A phenylalanine is the only aromatic residue at the site considered here, a stretch of strands and loops on the copper chaperone PCu(A)C from Roseivivax marinus. The binder is a 66-residue miniprotein. Every structure and verdict below is computed, with predicted interface scores standing in for measured affinities.

Target sequence: MFRPFTVALALLATPLAAQDEHAGHVAEAHGLHLLHPWTRATSGDTALVFVEIANEGRAAVTLTGASSPAAADGMLAGFRLGEGEGSYEAVGTVPLRPGASLELAPEQLVIRLDGLTQPLQKGGHLDVVLDTSAGPVAFEASIEAATARHHSHAGHAH

Starting binder: MKKKKDVYVVIIKDSEDDSYFNVVFIERLKDGKEKLIWQIAETIESIKEAAKEKNFNIIEYYIEER

Predicted complex (target, then binder):
């Protein structure tokens, strides 16, 4: 048993397109380009997903949510310092005009997934769906070490 | 010392409720393109405090109606 349709990319893409300092290009849909999607390894219940999103289309696209088959719930969330230590709180929609970009990154704006159905282990991939006004965008986030930005964040919780 | 990041604030009024707004923070790049760097649901009076916590320098506010 074998799936023959997985090899086509190697023939239509330039063989060295992945050499563009971000070989982790993942999805293009609805004029959106999603680059370098990643998350951290975790045995906990919550994952934060990071990705660069550029709207290279001619129409505005509104990001409306996110989900994963590996999680019970998902949302776009903004980082707030508030009265306590920082937390990620849901935002409504994220408008992205033609030519604009958005970086989902730690302590900024993220995809937050809750109720993970299994641990995320370094070296694996996490399936994610970004919901937009123009339709869904499916992509895979690379699972990096929990220490991708040093262990200090995990240790901060002492 | 951390340098302040210059941002433009877009307050999106997309409902009859004037209590909370979708507030978008935009950095303008050298080529004139916009980069959304933060977004929150917030009251008008709290936007400056929120920006202060991120060490943002607000250049200008815009109101956008949907």
């Amino acid at each position: 048993m074998f799936r023959p349709f997985t090899v086509a990319l190697a023939l239509l893409a330039t063989p060295l397109a992945a050499q563009d300092e971000h070989a982790g290009h993942v999805a293009e849909a609805h004029g959106l380009h999603l680059l370098h999607p990643w998350t951290r390894a975790t045995s906990g219940d919550t994952a934060l997903v990071f990705v660069e999103i550029a709207n290279e289309g001619r129409a505005a696209v509104t990001l409306t949510g996110a989900s994963s088959p590996a999680a019970a719930d998902g949302m776009l969330a903004g980082f707030r310092l508030g009265e306590g230590e920082g937390s990620y709180e849901a935002v409504g929609t994220v408008p992205l005009r033609p030519g604009a970009s958005l970086e989902l990154a730690p302590e900024q704006l993220v995809i937050r997934l809750d109720g993970l159905t299994q641990p995320l282990q370094k070296g694996g991939h996490l399936d994610v769906v970004l919901d937009t006004s123009a339709g869904p965008v499916a992509f895979e986030a690379s699972i990096e070490a929990a220490t991708a930005r040093h262990h200090s964040h995990a240790g901060h919780a002492h | 010392m951390k340098k302040k990041k210059d941002v433009y604030v877009v307050i999106i009024k997309d409902s009859e409720d004037d209590s909370y707004f979708n507030v978008v923070f935009i950095e303008r790049l050298k080529d004139g393109k916009e980069k959304l760097i933060w977004q929150i649901a917030e009251t008008i009076e709290s936007i400056k405090e929120a920006a202060k916590e991120k060490n943002f320098n607000i250049i200008e506010y815009y109101i956008e109606e949907r």

That phenylalanine is the target's F79. Around it the site offers nonpolar side chains, such as L81, V94 and L109, and charged ones, such as R80, E89 and R97. The starting binder has no reliable predicted position on the target. Each step makes one or more replacements in the baseline, the best design so far.

What does E64I do in the binder's strand 5?

Result: Computed binding goes down. An acid gives way to a branched hydrocarbon, but neither version docks with confidence, so contacts cannot explain the difference. The starting design remains the baseline.

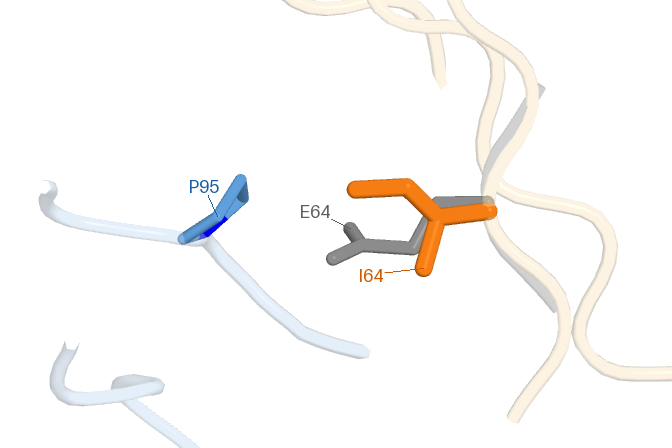
E64I near target P95, with the old side chain gray, the new one orange and target residues blue. Throughout, dashed lines are the polar contacts of just the one model drawn; some don't hold up in repeat predictions, and the text doesn't count them.

How does the binder fare with Y20R+V23F, in a loop and in strand 2?

Result: The pair is predicted to boost binding, and both replacements enter the baseline. A credible complex now appears. Binder R20 just grazes target E89, while F23 has no consistent partner. Arginine suits an acidic neighbor, and phenylalanine might firm up the binder's own packing, but neither is tested alone and so neither can take the credit.

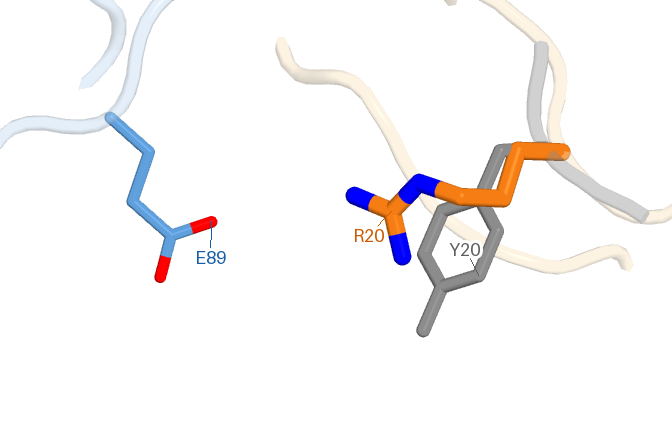
Y20R beside target E89.

What follows from G32I+W38L, both in strand 3?

Result: Computed binding drops sharply. In the baseline, binder W38 lies against target F79 and Q108 and hydrogen-bonds to their backbone, whereas G32 makes no lasting contact. The variant cannot be placed reliably. Leucine lacks tryptophan's broad ring, and isoleucine restricts a backbone that glycine leaves free, so either could be responsible.

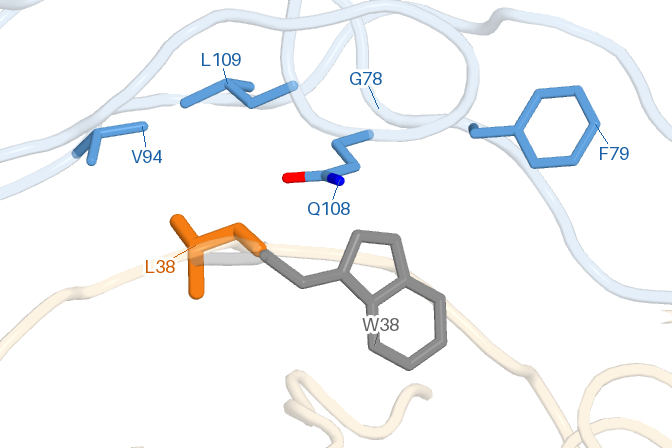
W38L among target G78, F79, V94, Q108 and L109.

Suppose the charge at a strand 3 position is reversed, with E34R?

Result: The variant is predicted to bind far more weakly. Binder E34 forms a backbone hydrogen bond with target S101, and with arginine the docking becomes uncertain. Such a bond needs no particular side chain, so the cause may be repulsion from the nearby target R97.

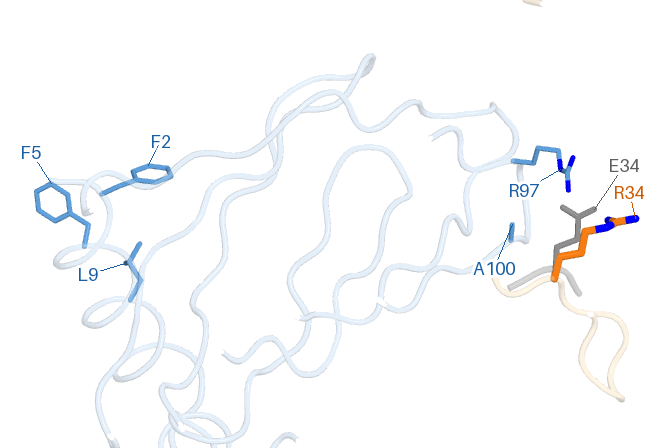
E34R with target R97 and A100 among its neighbors.

What about G32N by itself?

Result: This replacement is predicted to be very harmful. Binder G32 has no regular partner on the target, yet asparagine leaves no dependable complex. Perhaps the chain needs a shape here that glycine adopts most easily. If so, G32I could have been enough to cause the earlier loss with W38L.

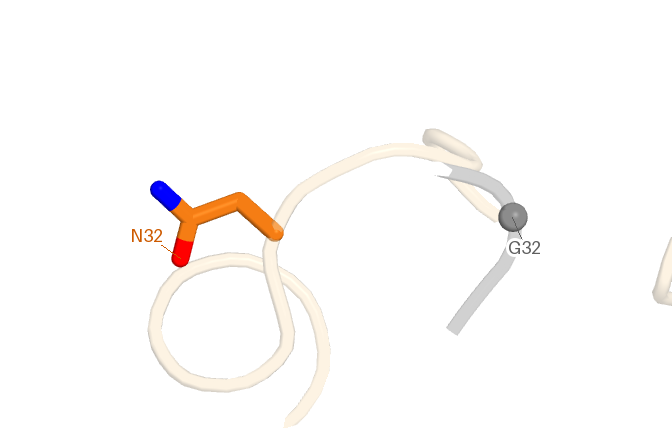
G32N, with no target residue close enough to draw.

How does E64I behave on the current baseline?

Result: It is inferior by the score. In this baseline binder E64 forms a salt bridge with target R97, which isoleucine cannot do, and the variant has no trustworthy placement. The lost charge pair may contribute, though it cannot explain why E64I also did worse before any complex was established.

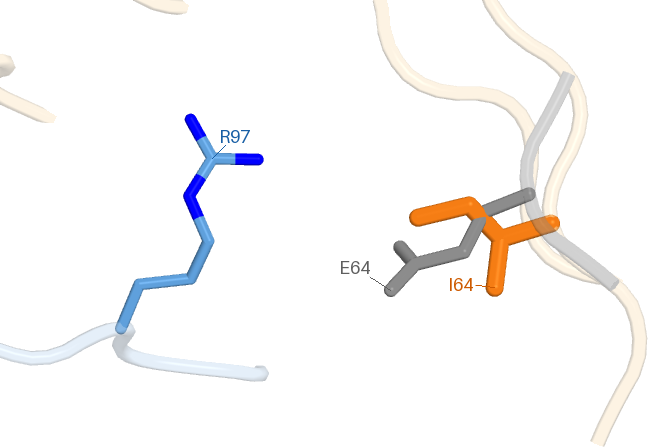
E64I beside target R97.

What happens when adjacent strand 3 residues change in K33Q+E34T?

Result: Computed binding goes down. Binder K33 only brushes target G99, and E34 pairs with the S101 backbone. With both charges removed, the binder has no settled position. Threonine generally suits strands, so strand preference alone seems not to be enough, although K33Q may share the blame.

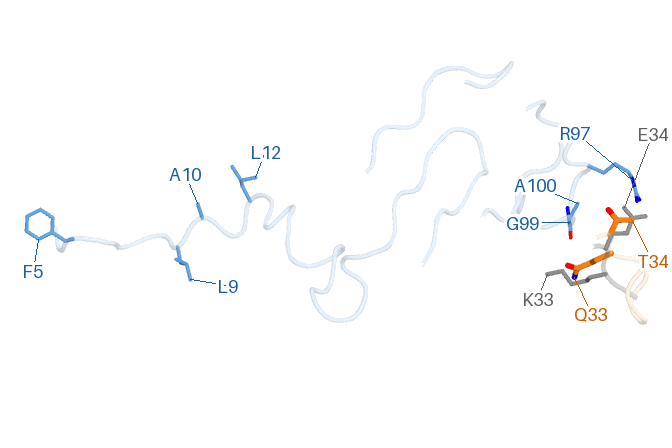
K33Q+E34T near target R97, G99 and A100.

And E34A+E42F, which exchanges acids for nonpolar residues?

Result: The combination is predicted to diminish binding greatly. Binder E42, in a loop, forms a salt bridge with target R80 that phenylalanine cannot reproduce, while alanine trims position 34, beside target S101, to a methyl group. The modelled complex is no longer reliable, and the two effects cannot be separated.

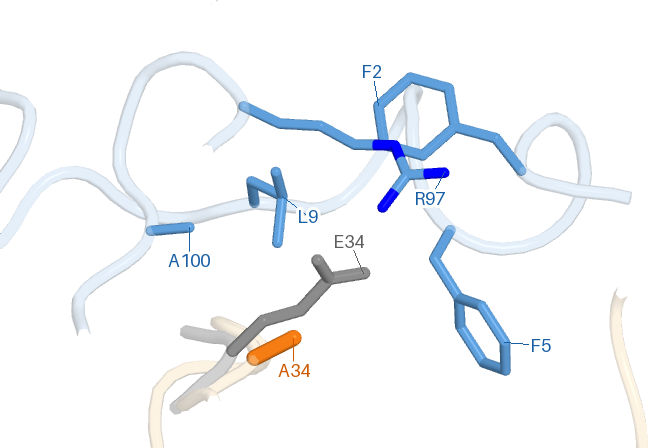
E34A, from the paired replacement, near target R97 and A100.

Where do two leucines in strand 3, E34L+I37L, take the design?

Result: It is far inferior by the score. In the baseline, binder I37 lightly touches target E103, Q108 and L109, further along the strand from the bond between E34 and S101. The variant finds no convincing position. Besides losing the acid, it gives up isoleucine's branching next to the backbone, which tends to favor strands.

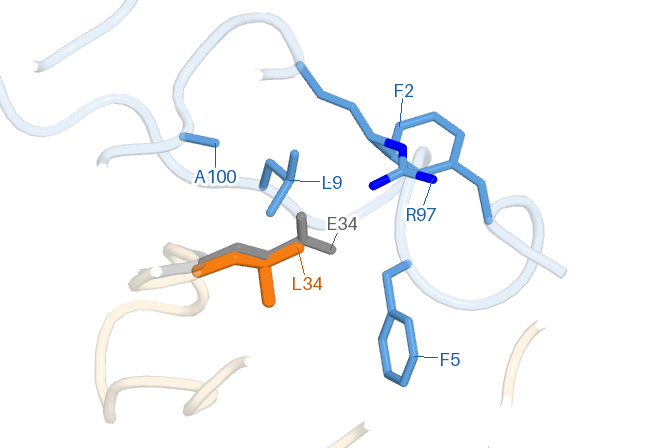
E34L, from the double leucine variant, near target R97 and A100.

What does E34L do alone?

Result: It is predicted to bind more weakly. The pose that joined binder E34 to target S101 is again in doubt, so this replacement is enough to cause a loss. The drop is smaller than with I37L included, suggesting that I37L adds a cost, though both models are uncertain.

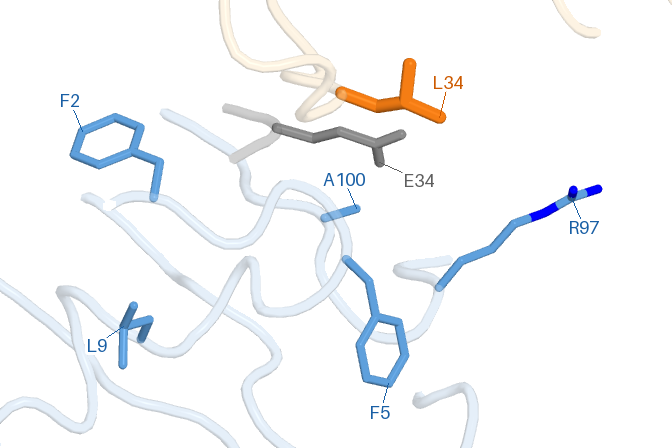
E34L with target R97 and A100 nearby.

What is the effect of Y8L in strand 1?

Result: It is predicted to be harmless, with essentially no change. Neither tyrosine nor leucine at binder position 8 keeps a contact with the target, and leucine is presumably adequate for the fold. With no gain, Y8 stays.

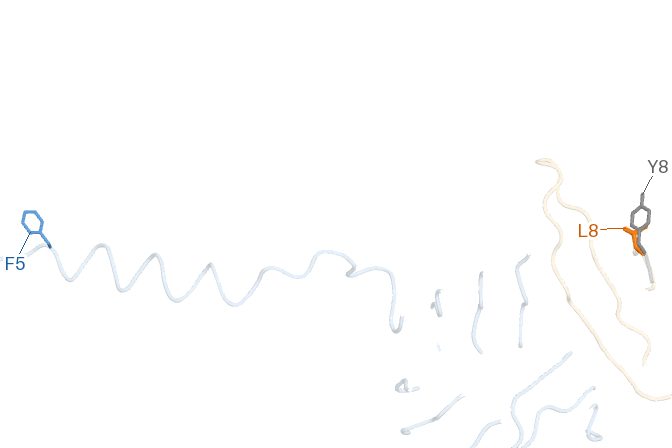
Y8L near target F5.

How does histidine fare, in E34H?

Result: Computed binding falls steeply. Histidine is polar but carries no negative charge, and the arrangement that pairs binder position 34 with target S101 is no longer predicted with confidence. Arginine, leucine and histidine have each cost something alone, which points to a need for the acid, plausibly because target R97 is close.

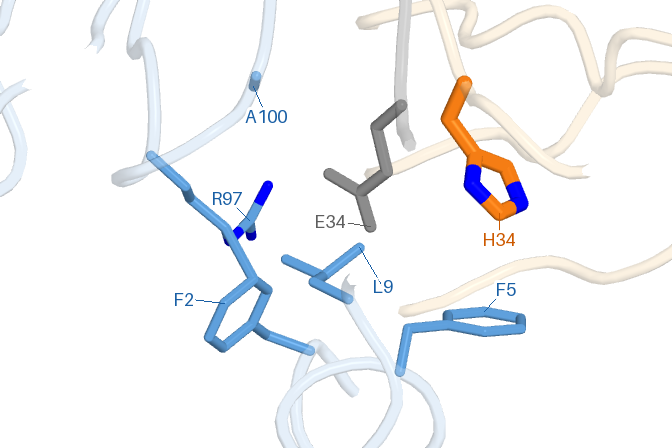
E34H near target R97 and A100.

What comes of S46Q in helix 1?

Result: The variant is predicted to bind far more tightly and becomes the baseline. Binder S46 makes no steady contact, but Q46 rests against target L81 and hydrogen-bonds to its backbone. Glutamine's greater length probably lets it bridge a gap that serine cannot.

The whole binder shifts as well. Its F23 now packs against target L81, while R20 and K33 form salt bridges with target E89 and E56, respectively. In exchange, binder K35 gives up its packing and salt bridge with target E103, and W38 its hydrogen bond to the F79 backbone. The gain may therefore reflect the new fit as a whole.

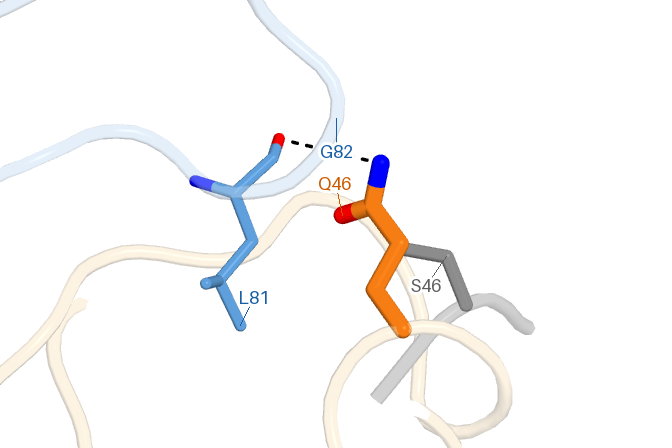
S46Q beside target L81 and G82.

What if strand 2 acquires an acid through N22E?

Result: Computed binding holds about level. Binder N22 only skims target V91, whereas E22 packs against it and hydrogen-bonds to the G92 backbone. Binder W38 and I40 gain packing with target L102 and V91, respectively, but Q39 leaves L81 and R66 loses its bond to the V91 backbone. The gains and losses appear to cancel, and N22 is kept.

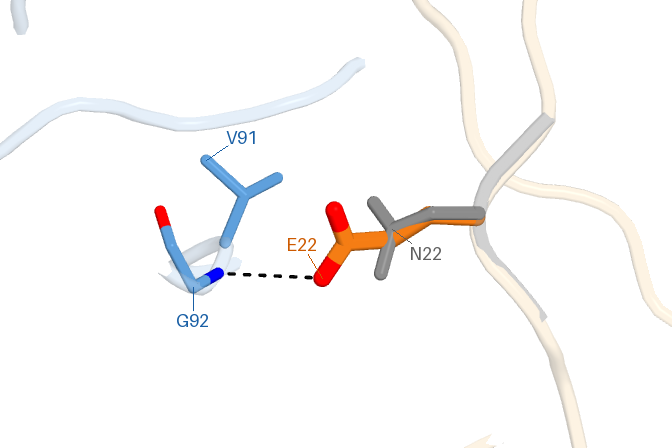
N22E next to target V91 and G92.

What does the loop charge reversal E42K bring?

Result: It is predicted to be neither helpful nor harmful. Binder E42 forms a salt bridge with target R80 but also sits near the like-charged E83. Lysine gives up both relationships and makes only slight contact with E83, while binder R28 comes near target R97, another like charge. This mixed patch may offer either charge little net advantage. The baseline is unchanged.

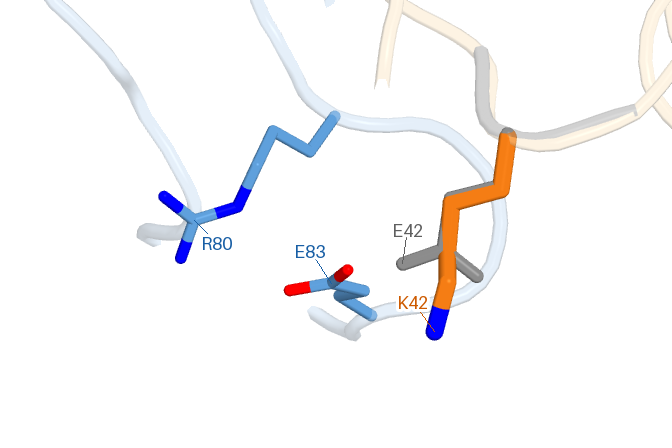
E42K near target R80 and E83.

And another loop reversal, D17K?

Result: The design is about equal by the score and is not adopted. Binder position 17 has no sustained target contact with either side chain. Elsewhere, binder R20 gains a salt bridge with target E83 as E42 loses its own with R80, apparently an even trade.

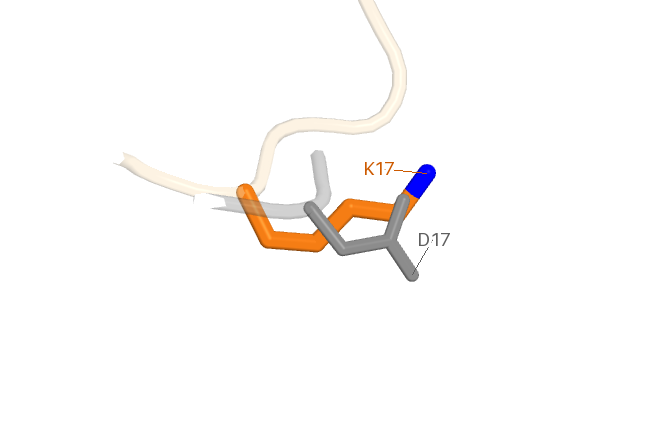
D17K, with no target residue within drawing range.

What happens when a proline in strand 1 joins in, as D6P+N22E?

Result: Computed binding stays much the same, so the baseline stands. Binder E22 again meets target V91 and G92, with the same gains and losses elsewhere as for N22E alone. Position 6 stays clear of the target. Proline often disrupts strands, but seems tolerated this near the chain's beginning.

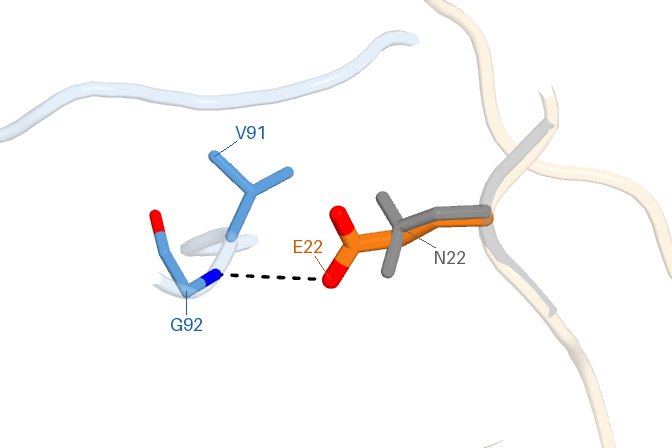
N22E, from the proline-containing variant, beside target V91 and G92.

Does it matter which basic residue is used, as in K33R?

Result: The replacement is predicted to be harmless, without a real gain, and K33 stays. Both side chains lie against target G99, but only lysine makes the salt bridge with target E56. That bridge therefore appears to contribute little.

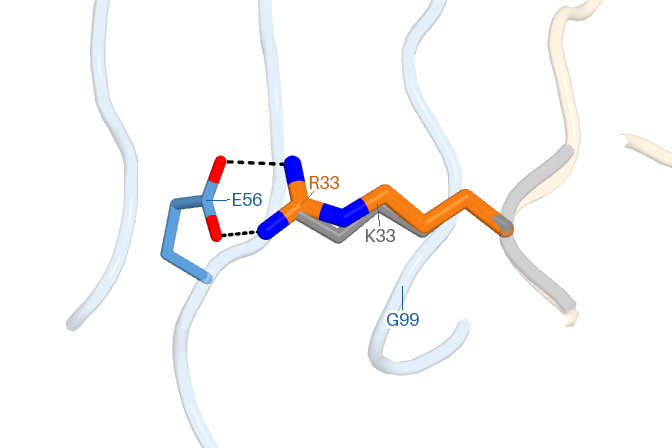
K33R near target E56 and G99.

What do N22E+E42K do together?

Result: The pair is predicted to diminish binding sharply, although each replacement was neutral alone, and no reliable complex remains. Separately, N22E costs binder Q39 and R66 contacts with target L81 and V91, and E42K costs the salt bridge with target R80. The interface may absorb either disturbance but not both, though the contacts cannot establish this.

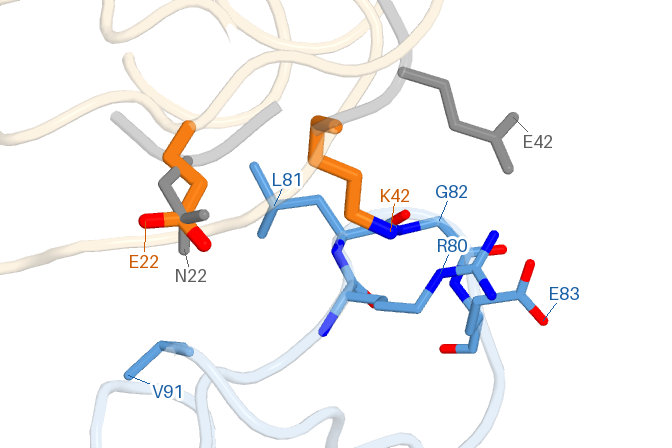
N22E+E42K with target R80, L81, G82, E83 and V91.

The best design overall carries Y20R+V23F+S46Q. It is far superior to the start by the score, and its interface is predicted with confidence.

Final binder: MKKKKDVYVVIIKDSEDDSRFNFVFIERLKDGKEKLIWQIAETIEQIKEAAKEKNFNIIEYYIEER

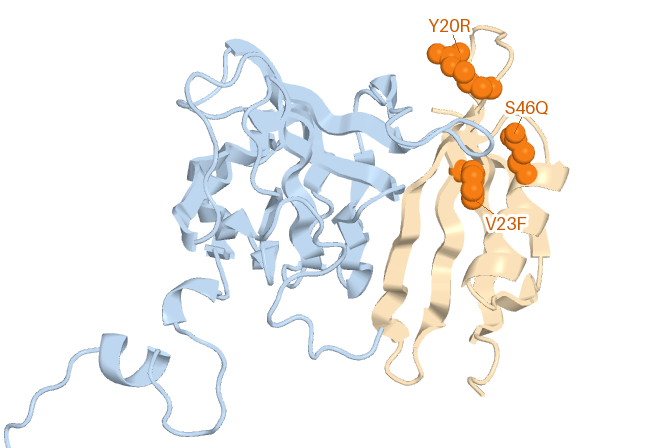
The final complex, with the target pale blue, the binder pale orange and the side chains that differ from the start as orange spheres.

So what does this target want? The predictions favor a binder strand that pairs with its backbone: binder E34 with target G99 and S101, L36 with S101 and E103, W38 with L109, and I40 with F79 and L81. Large nonpolar side chains line this strand, with L36 on target A100 and L102, W38 on V94, P95 and L109, and I40 on G78, R80 and E89. These roles rest on modelled contacts, since none of the three is replaced alone.

The predictions also favor surrounding target L81, as binder F23, Q39, Q46 and A50 do, with a long polar side chain at 46 to reach its backbone. Among the charges, they favor glutamate at binder position 34, which forms a salt bridge with target R97 in the final model. Binder R20 complements target E89, while position 33 accepts lysine or arginine.

They argue against replacing binder G32, which seems to matter without touching the target, against removing the acid at 34, and against isoleucine at 64. They also warn against assuming that neutral replacements stay neutral together, as N22E+E42K shows.